The surface this nanobody covers is mostly helical, a patch of hydrophobic side chains bordered by polar and charged ones and ending in a short tail. It belongs to a HEAT repeat domain-containing protein from Cyanobacteriota. Every structure and outcome here is a model's prediction, with no experiment behind it.

Target sequence: MSTELIVINLLLERLQDEDSDVRRSAASALGEFGKQSRDLIPRLVQWISEHQDSEYVGGGIDVLWDLVAEG

Starting nanobody: DVQLVESGGGLVQPGGSLRLSCAASGFMSDRKLMSWFRQAPGKEREFIGAIKSEVGETYYAVSEKGRFTISRDNSKNTLYLQMNSLRPEDTAVYYCAAFTKRRRKRRKRRQMYWGQGTLVTVSS

In silico complex, binder last:
Amino acid sequence: MSTELIVINLLLERLQDEDSDVRRSAASALGEFGKQSRDLIPRLVQWISEHQDSEYVGGGIDVLWDLVAEG
Amino acid sequence: DVQLVESGGGLVQPGGSLRLSCAASGFMSDRKLMSWFRQAPGKEREFIGAIKSEVGETYYAVSEKGRFTISRDNSKNTLYLQMNSLRPEDTAVYYCAAFTKRRRKRRKRRQMYWGQGTLVTVSS
């Protein structure tokens, strides 16, 4: 079990936190993490597909878009 | 907005190969991530892999072990999935999906676009 995968999963869970500051911090952390790890993109795409009905899925999509736009 | 049409599914024997296609049309895909998913009966939809529309960089599910290859036509409007060494557990409806740039965060359907799916059956 990768420590990176554990951290990614915890941050993804926080994208749905009821506190907007927690959600924003999680999105920022995911964005920084994704600059260093290509493993984030596959996991994030899966997460988005599983949470399409969530009112908070947009935070994950914004992170994904920033990561793929950077290349 | 975006129209995605998958094709190429069918019946194939274990160990066989199959190539799926996804034709995309509609608004610009200059900053799109195109992806493949699959969904077996009674299971959740599963990510297979993705490719960037402008750069061609590929991203595969962590569990993917290299039997599947994503590629795209140089025309940039067709996405492919090459599946090799197929097994009965690969039986599923395979979906093409696209992620697009958002101007607003509302509108879940506009954030991810899906095709209708193409059925792949792997059976001896």

Residues are numbered sequentially along each chain, not by an antibody scheme. Each candidate is built on the working design, the best one so far, and compared with it.

## Candidate 1: F99A and M112S

Together, F99A and M112S are predicted to be strongly affinity-reducing. In the binder's CDR3 loop, Phe99 rests on target Val45, Ile48 and Leu64, and Met112 on target Ile48, Ser49 and Gln52. With both shortened, the binder cannot be placed reliably, probably because so much hydrophobic surface is gone. The starting design stays.

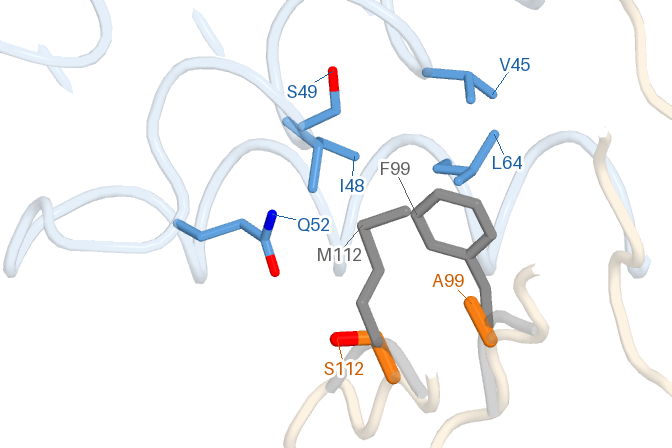
F99A and M112S laid onto the earlier pose near target Val45, Ile48 and Leu64, with old side chains gray, new ones orange and target residues blue. Only one of the repeated predictions is pictured each time, with dashes for its possible hydrogen bonds; only those that persist from model to model count as bonds in the text.

## Candidate 2: R102E and Q111L

R102E and Q111L are expected to leave the complex about as strong. In CDR3, Leu111 lies against target Ile61 just as glutamine did, while Glu102 gives up only a glancing touch on target Gly58 and Ile61. The pose shifts, and binder Tyr59 leaves target Pro42. Neither change is kept.

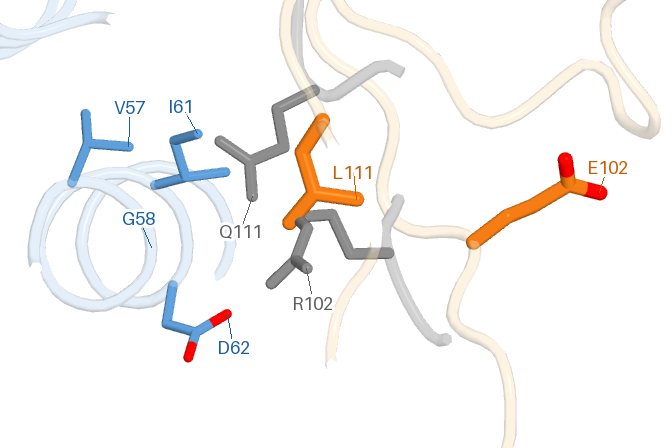
Q111L and R102E beside target Val57, Gly58, Ile61 and Asp62.

## Candidate 3: F99Y and M112Y

For the F99Y and M112Y variant, predicted affinity falls. Both original side chains meet target Ile48, and with two tyrosines no dependable pose emerges. Added bulk and hydroxyl groups may fit this nonpolar patch poorly, though neither change can be blamed alone. Both are dropped.

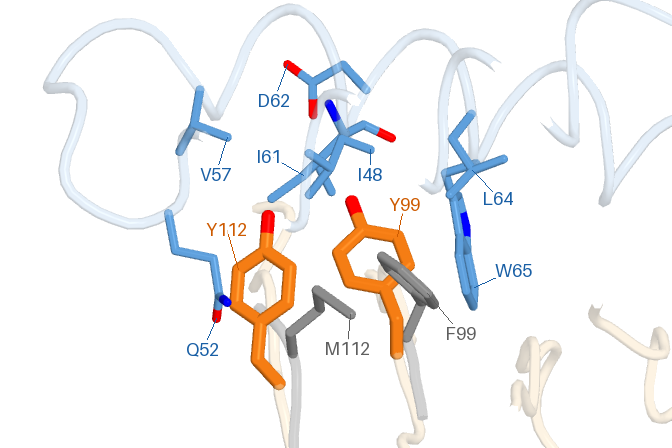
F99Y and M112Y laid onto the earlier pose, near target Ile48, Gln52, Ile61 and Leu64.

## Candidate 4: K101F

K101F comes out as affinity-neutral in the prediction and is set aside. Lysine and phenylalanine at this CDR3 position both lean on target Trp65, so the ring may simply stand in for lysine's hydrocarbon stem. Elsewhere, binder Arg102 gains a salt bridge to target Asp62, while binder Met112 loses target Ile48.

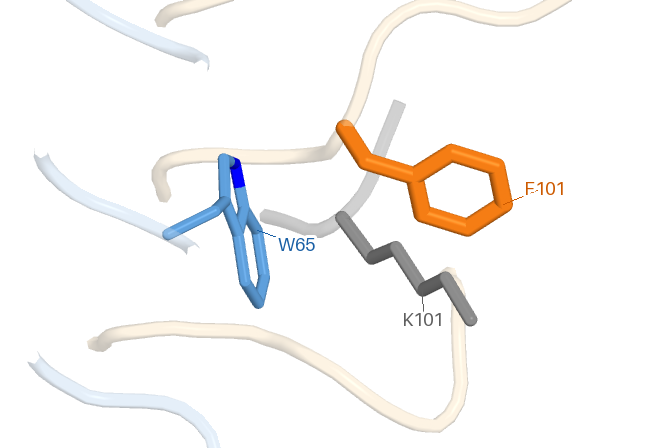
K101F next to target Trp65.

## Candidate 5: R31W

R31W is expected to make little difference to binding. Arg31 in CDR1 lies against target Trp65, but tryptophan finds no lasting partner. Binder Gln111 leaves target Ile61, while binder Arg110 picks up target Gly58, Ile61 and a salt bridge to Asp62, perhaps balancing the losses. Arg31 stays.

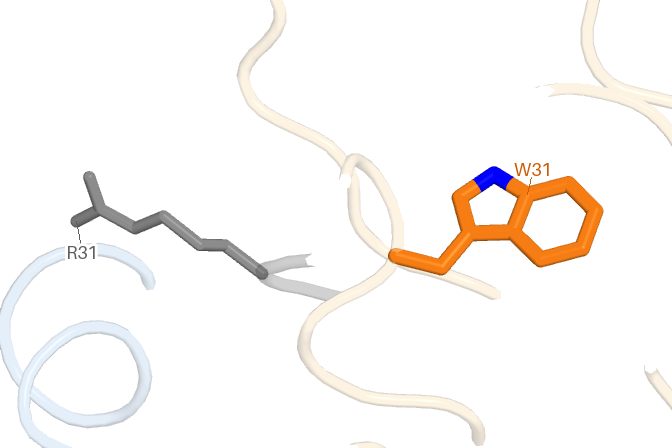
R31W with the old binder laid onto the new pose and no target residue near enough to draw.

## Candidate 6: K108V and M112T

With K108V and M112T in CDR3, computed affinity falls sharply. The pose becomes uncertain, and the pair is discarded. Binder Lys108 had no stable contact, whereas Met112 reached target Ile48, Ser49 and Gln52. That makes the short, polar threonine the likelier cause, although it is not tested alone.

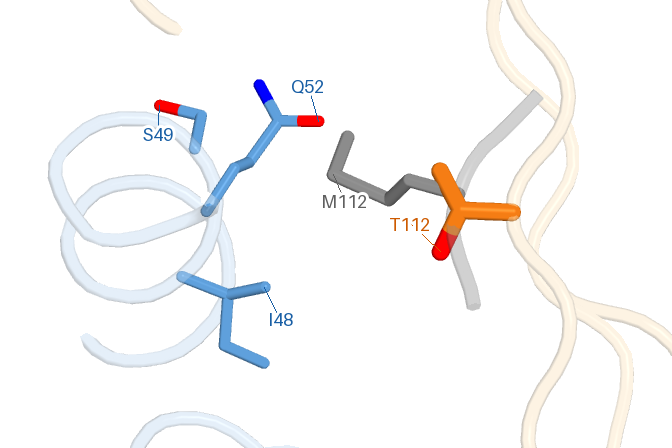
M112T laid onto the earlier pose beside target Ile48, Ser49 and Gln52.

## Candidate 7: F99I and T100D

F99I with T100D is predicted to be affinity-enhancing, and this becomes the working design. Binder Ile99 keeps only target Ile48 among phenylalanine's partners, and Asp100 grazes target Trp65 as threonine did.

The pose shifts, bringing binder Leu33, Tyr59 and Val62 against target Trp65, Val68 and Asp39, respectively. Binder Tyr59 leaves target Pro42, and binder Gln111 leaves target Ile61. The benefit may come from this reseating, but it cannot be assigned to either change.

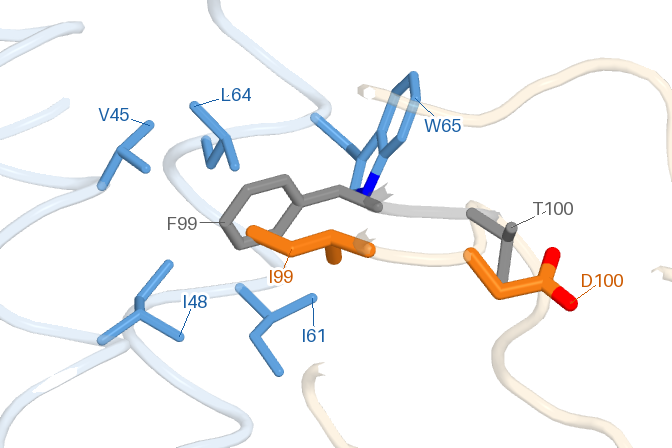
F99I and T100D among target Val45, Ile48, Ile61, Leu64 and Trp65.

## Candidate 8: L33I and M112N

L33I and M112N are expected to weaken the complex and are not kept. Ile33 in CDR1 holds target Leu64 and Trp65 and adds Val68. Binder Asn112 meets target Ile48 and Gln52, but without methionine's contact with Ser49 or its backbone hydrogen bond to Gln52. Framework residues Arg45 and Phe47 also lose their backbone hydrogen bonds to target Gln46, which may explain the cost.

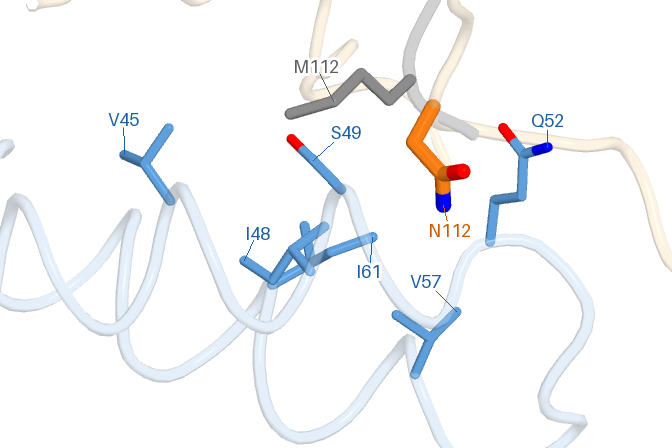
M112N near target Ile48, Ser49 and Gln52.

## Candidate 9: I99Y and K101L

For I99Y with K101L, predicted affinity drops steeply. Binder Ile99 and Lys101 had rested on target Ile48 and Trp65, and the variant has no trustworthy pose. Tyrosine at 99 again accompanies a loss, suggesting that its hydroxyl is hard to bury, though Leu101 may contribute. The working design stands.

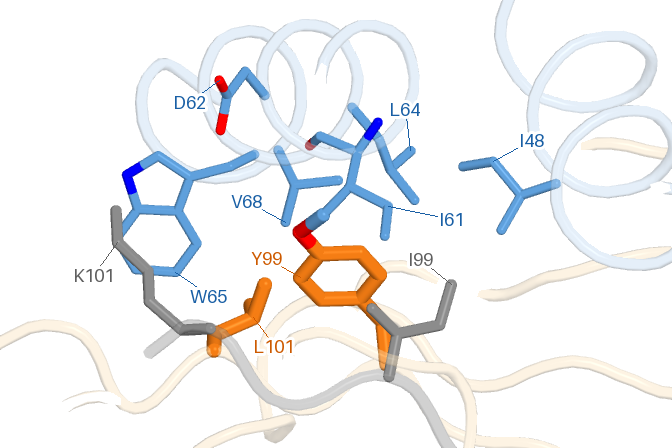
I99Y and K101L near target Ile48, Leu64 and Trp65.

## Candidate 10: Y59I and D100G

The prediction marks Y59I with D100G as affinity-reducing, so both are dropped. Ile59 in CDR2 keeps target Arg38 and Ile41 but misses Val68, which tyrosine reached. Gly100 brushes target Ile61 instead of Trp65 and may loosen CDR3. As the pose moves, binder Phe47, Val62 and Ile99 stop packing against target Gln46, Asp39 and Ile48, respectively.

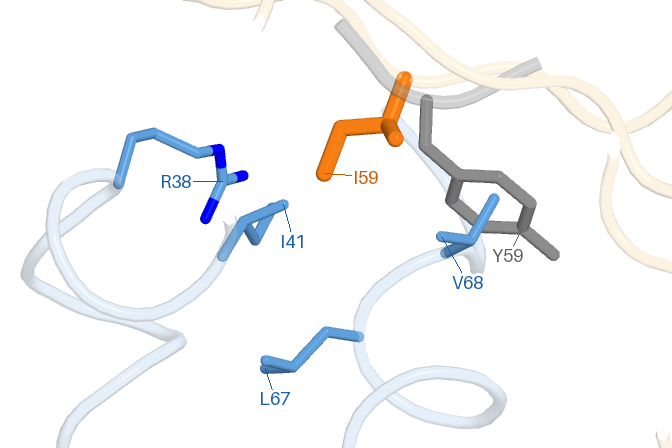
Y59I near target Arg38, Ile41 and Val68, with the old binder laid onto the new pose.

## Candidate 11: T58I and I99V

T58I and I99V are expected to loosen binding and are left behind. Ile58 in CDR2 loses a faint touch on target Arg38, and the smaller Val99 trades target Ile48 for Ile61. The binder shifts, gaining contacts at target Ile41, Val68 and Ala69. Its framework gives up contacts at target Val45 and Ser49 and a hydrogen bond to Gln46, apparently a poor exchange.

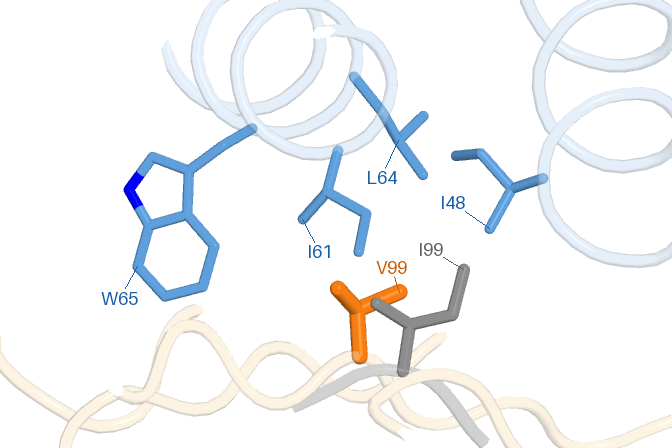
I99V among target Ile48, Ile61, Leu64 and Trp65.

## Candidate 12: L33G and V55S

With L33G and V55S, modelled affinity falls. Binder Leu33 sat against target Leu64 and Trp65, whereas glycine only skims Val68 and Ala69 in a different pose. Position 55 in CDR2 has no regular partner either way, so the missing leucine side chain is the more plausible cause. Neither change carries forward.

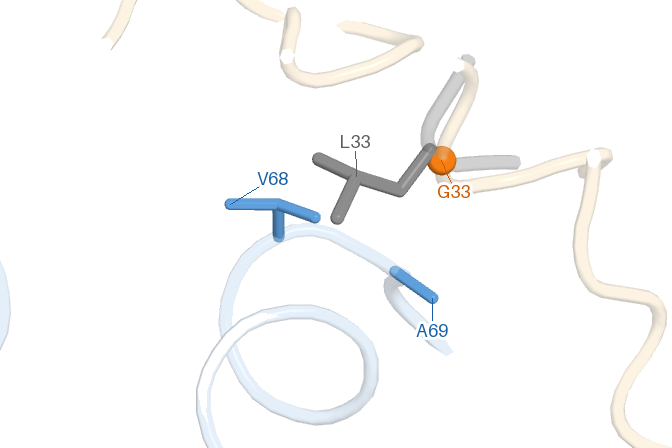
L33G near target Val68 and Ala69, with the old binder laid onto the new pose.

## Candidate 13: K52I and I99W

K52I with I99W is computed to be affinity-reducing and is discarded. Ile52 in CDR2 still touches target Val68, but its side chain cannot make lysine's hydrogen bond to that residue's backbone. Binder Trp99 retains target Ile48, while binder Tyr59 loses target Arg38. The missing bond, the bulky tryptophan or both could be responsible.

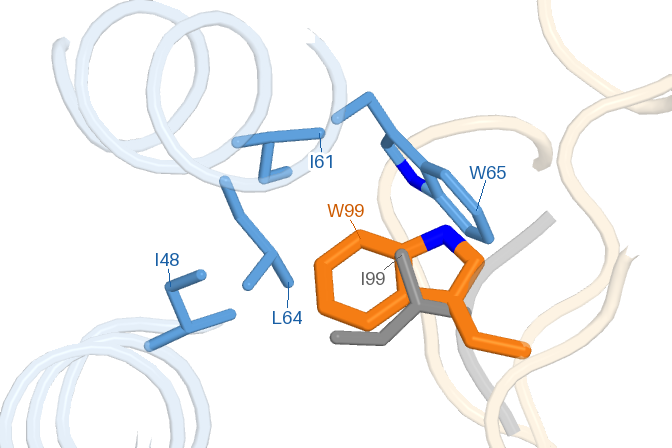
I99W among target Ile48, Ile61, Leu64 and Trp65.

## Candidate 14: Y59F and R103T

Y59F and R103T are expected to leave binding roughly unchanged and are not adopted. Binder Phe59 keeps target Ile41 and Val68 but loses Arg38, and position 103 in CDR3 has no persistent contact before or after. This suggests the ring at 59 matters more than its hydroxyl.

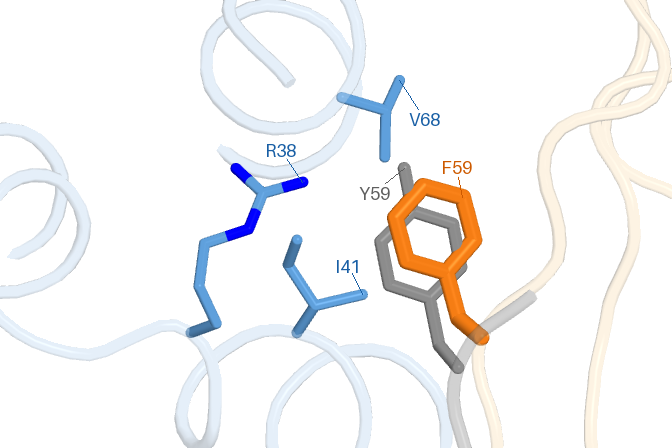
Y59F beside target Arg38, Ile41 and Val68.

## Candidate 15: D100P and K101W

For D100P with K101W, predicted affinity rises, and both join the working design. Binder Trp101 takes over lysine's contact with target Trp65, which Pro100 only grazes, as aspartate did. Binder Arg31 now leans on Trp65 too. A broad indole ring on a proline-stiffened loop could suit this aromatic partner, but the changes are not separated, and phenylalanine at 101 earlier brought no predicted gain.

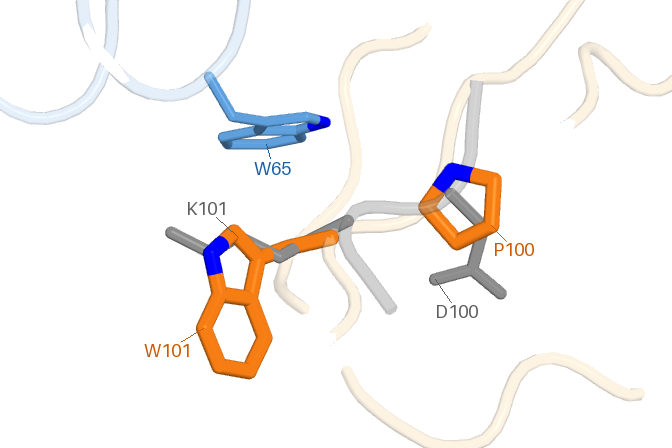
K101W and D100P next to target Trp65.

## Candidate 16: E57S and R109Y

E57S with R109Y is predicted to be heavily affinity-reducing and is dropped. Glu57 in CDR2 had no consistent partner, and serine just brushes target Val68. Tyr109 in CDR3 loses arginine's light touch on target Gln52, and binder Tyr59 comes off target Val68. These modest differences do not explain so large a drop.

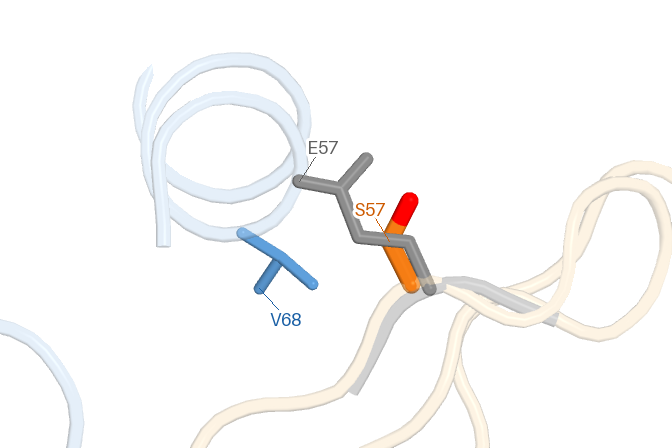
E57S near target Val68, with the old binder laid onto the new pose.

## Candidate 17: E57S

E57S alone is expected to weaken the complex, so binder Glu57 stays. The loss is smaller than with R109Y included, implying that both changes contributed there. Contacts offer little explanation: neither residue at 57 holds the target steadily, and binder Tyr59 even regains target Arg38. Losing negative charge near that arginine is one possibility.

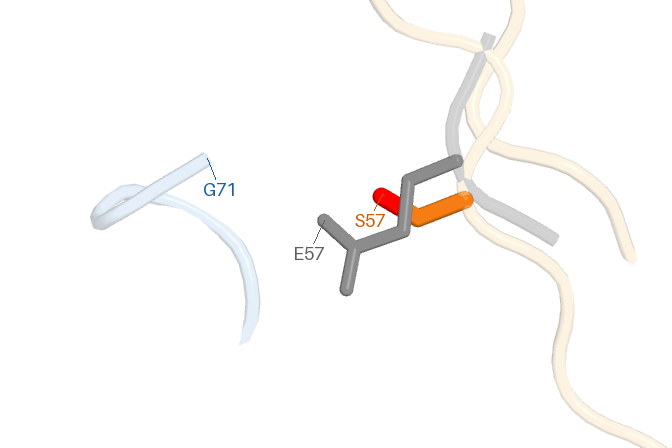
E57S with target Gly71.

## Candidate 18: K52H

For the K52H variant, predicted affinity rises, and the change is kept. Binder Lys52 touched target Val68 and hydrogen-bonded to its backbone. His52 lies against both target Trp65 and Val68 and bonds to the backbone of Ala69. Its polar ring seems suited to a spot where nonpolar side chains meet exposed backbone. Binder Tyr59 also gains target Arg38, and binder Ile99 gains target Leu64.

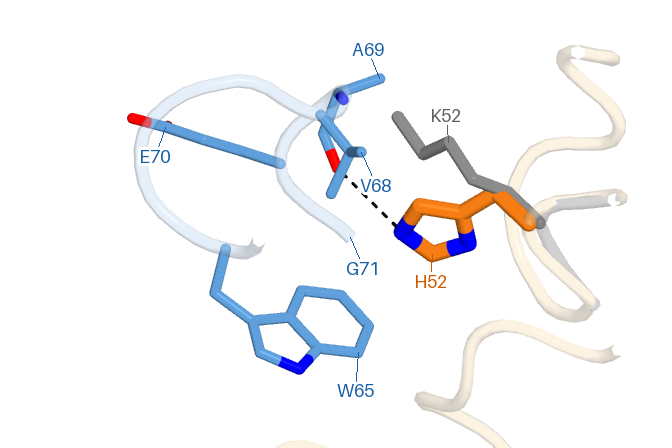
K52H beside target Trp65, Val68 and Ala69.

## The final design

Candidate 18 is the best overall. It differs from the start by K52H, F99I, T100P and K101W, and is predicted to bind far better, with a confidently modelled interface.

Final sequence: DVQLVESGGGLVQPGGSLRLSCAASGFMSDRKLMSWFRQAPGKEREFIGAIHSEVGETYYAVSEKGRFTISRDNSKNTLYLQMNSLRPEDTAVYYCAAIPWRRRKRRKRRQMYWGQGTLVTVSS

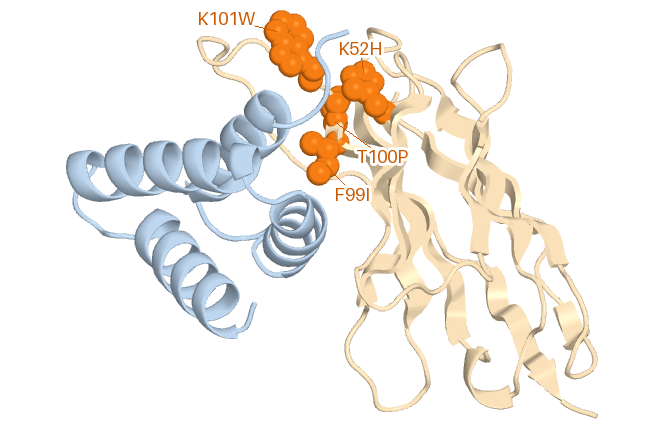
The whole final complex, with the target pale blue, the binder pale orange and side chains that differ from the start as orange spheres.

## What this target wants

The predictions favor a close hydrophobic fit at the center: binder Ile99 on target Ile48, Ile61 and Leu64, binder Met112 on target Ile48 and Ser49, and binder Leu33 on target Leu64. Around target Trp65 and Val68 they favor rings, namely the binder's hydrogen-bonding His52, Trp101 paired with Pro100, and tyrosine or phenylalanine at 59. Framework residues Phe37, Arg45, Phe47 and Trp114, never varied here, hold the target from Pro42 to Gln52.

At the edges, the final model pairs opposite charges. Binder Glu57 forms a salt bridge with target Arg38, binder Arg104 with target Asp62 and Asp66, and binder Arg110 with target Asp62.

In the binder, the predictions argue against serine at 57. With less certainty, because these changes come in pairs, they also disfavor small residues, tyrosine or tryptophan at 99, short polar residues or tyrosine at 112, glycine at 33, isoleucine at 52 or 59, and tyrosine at 109.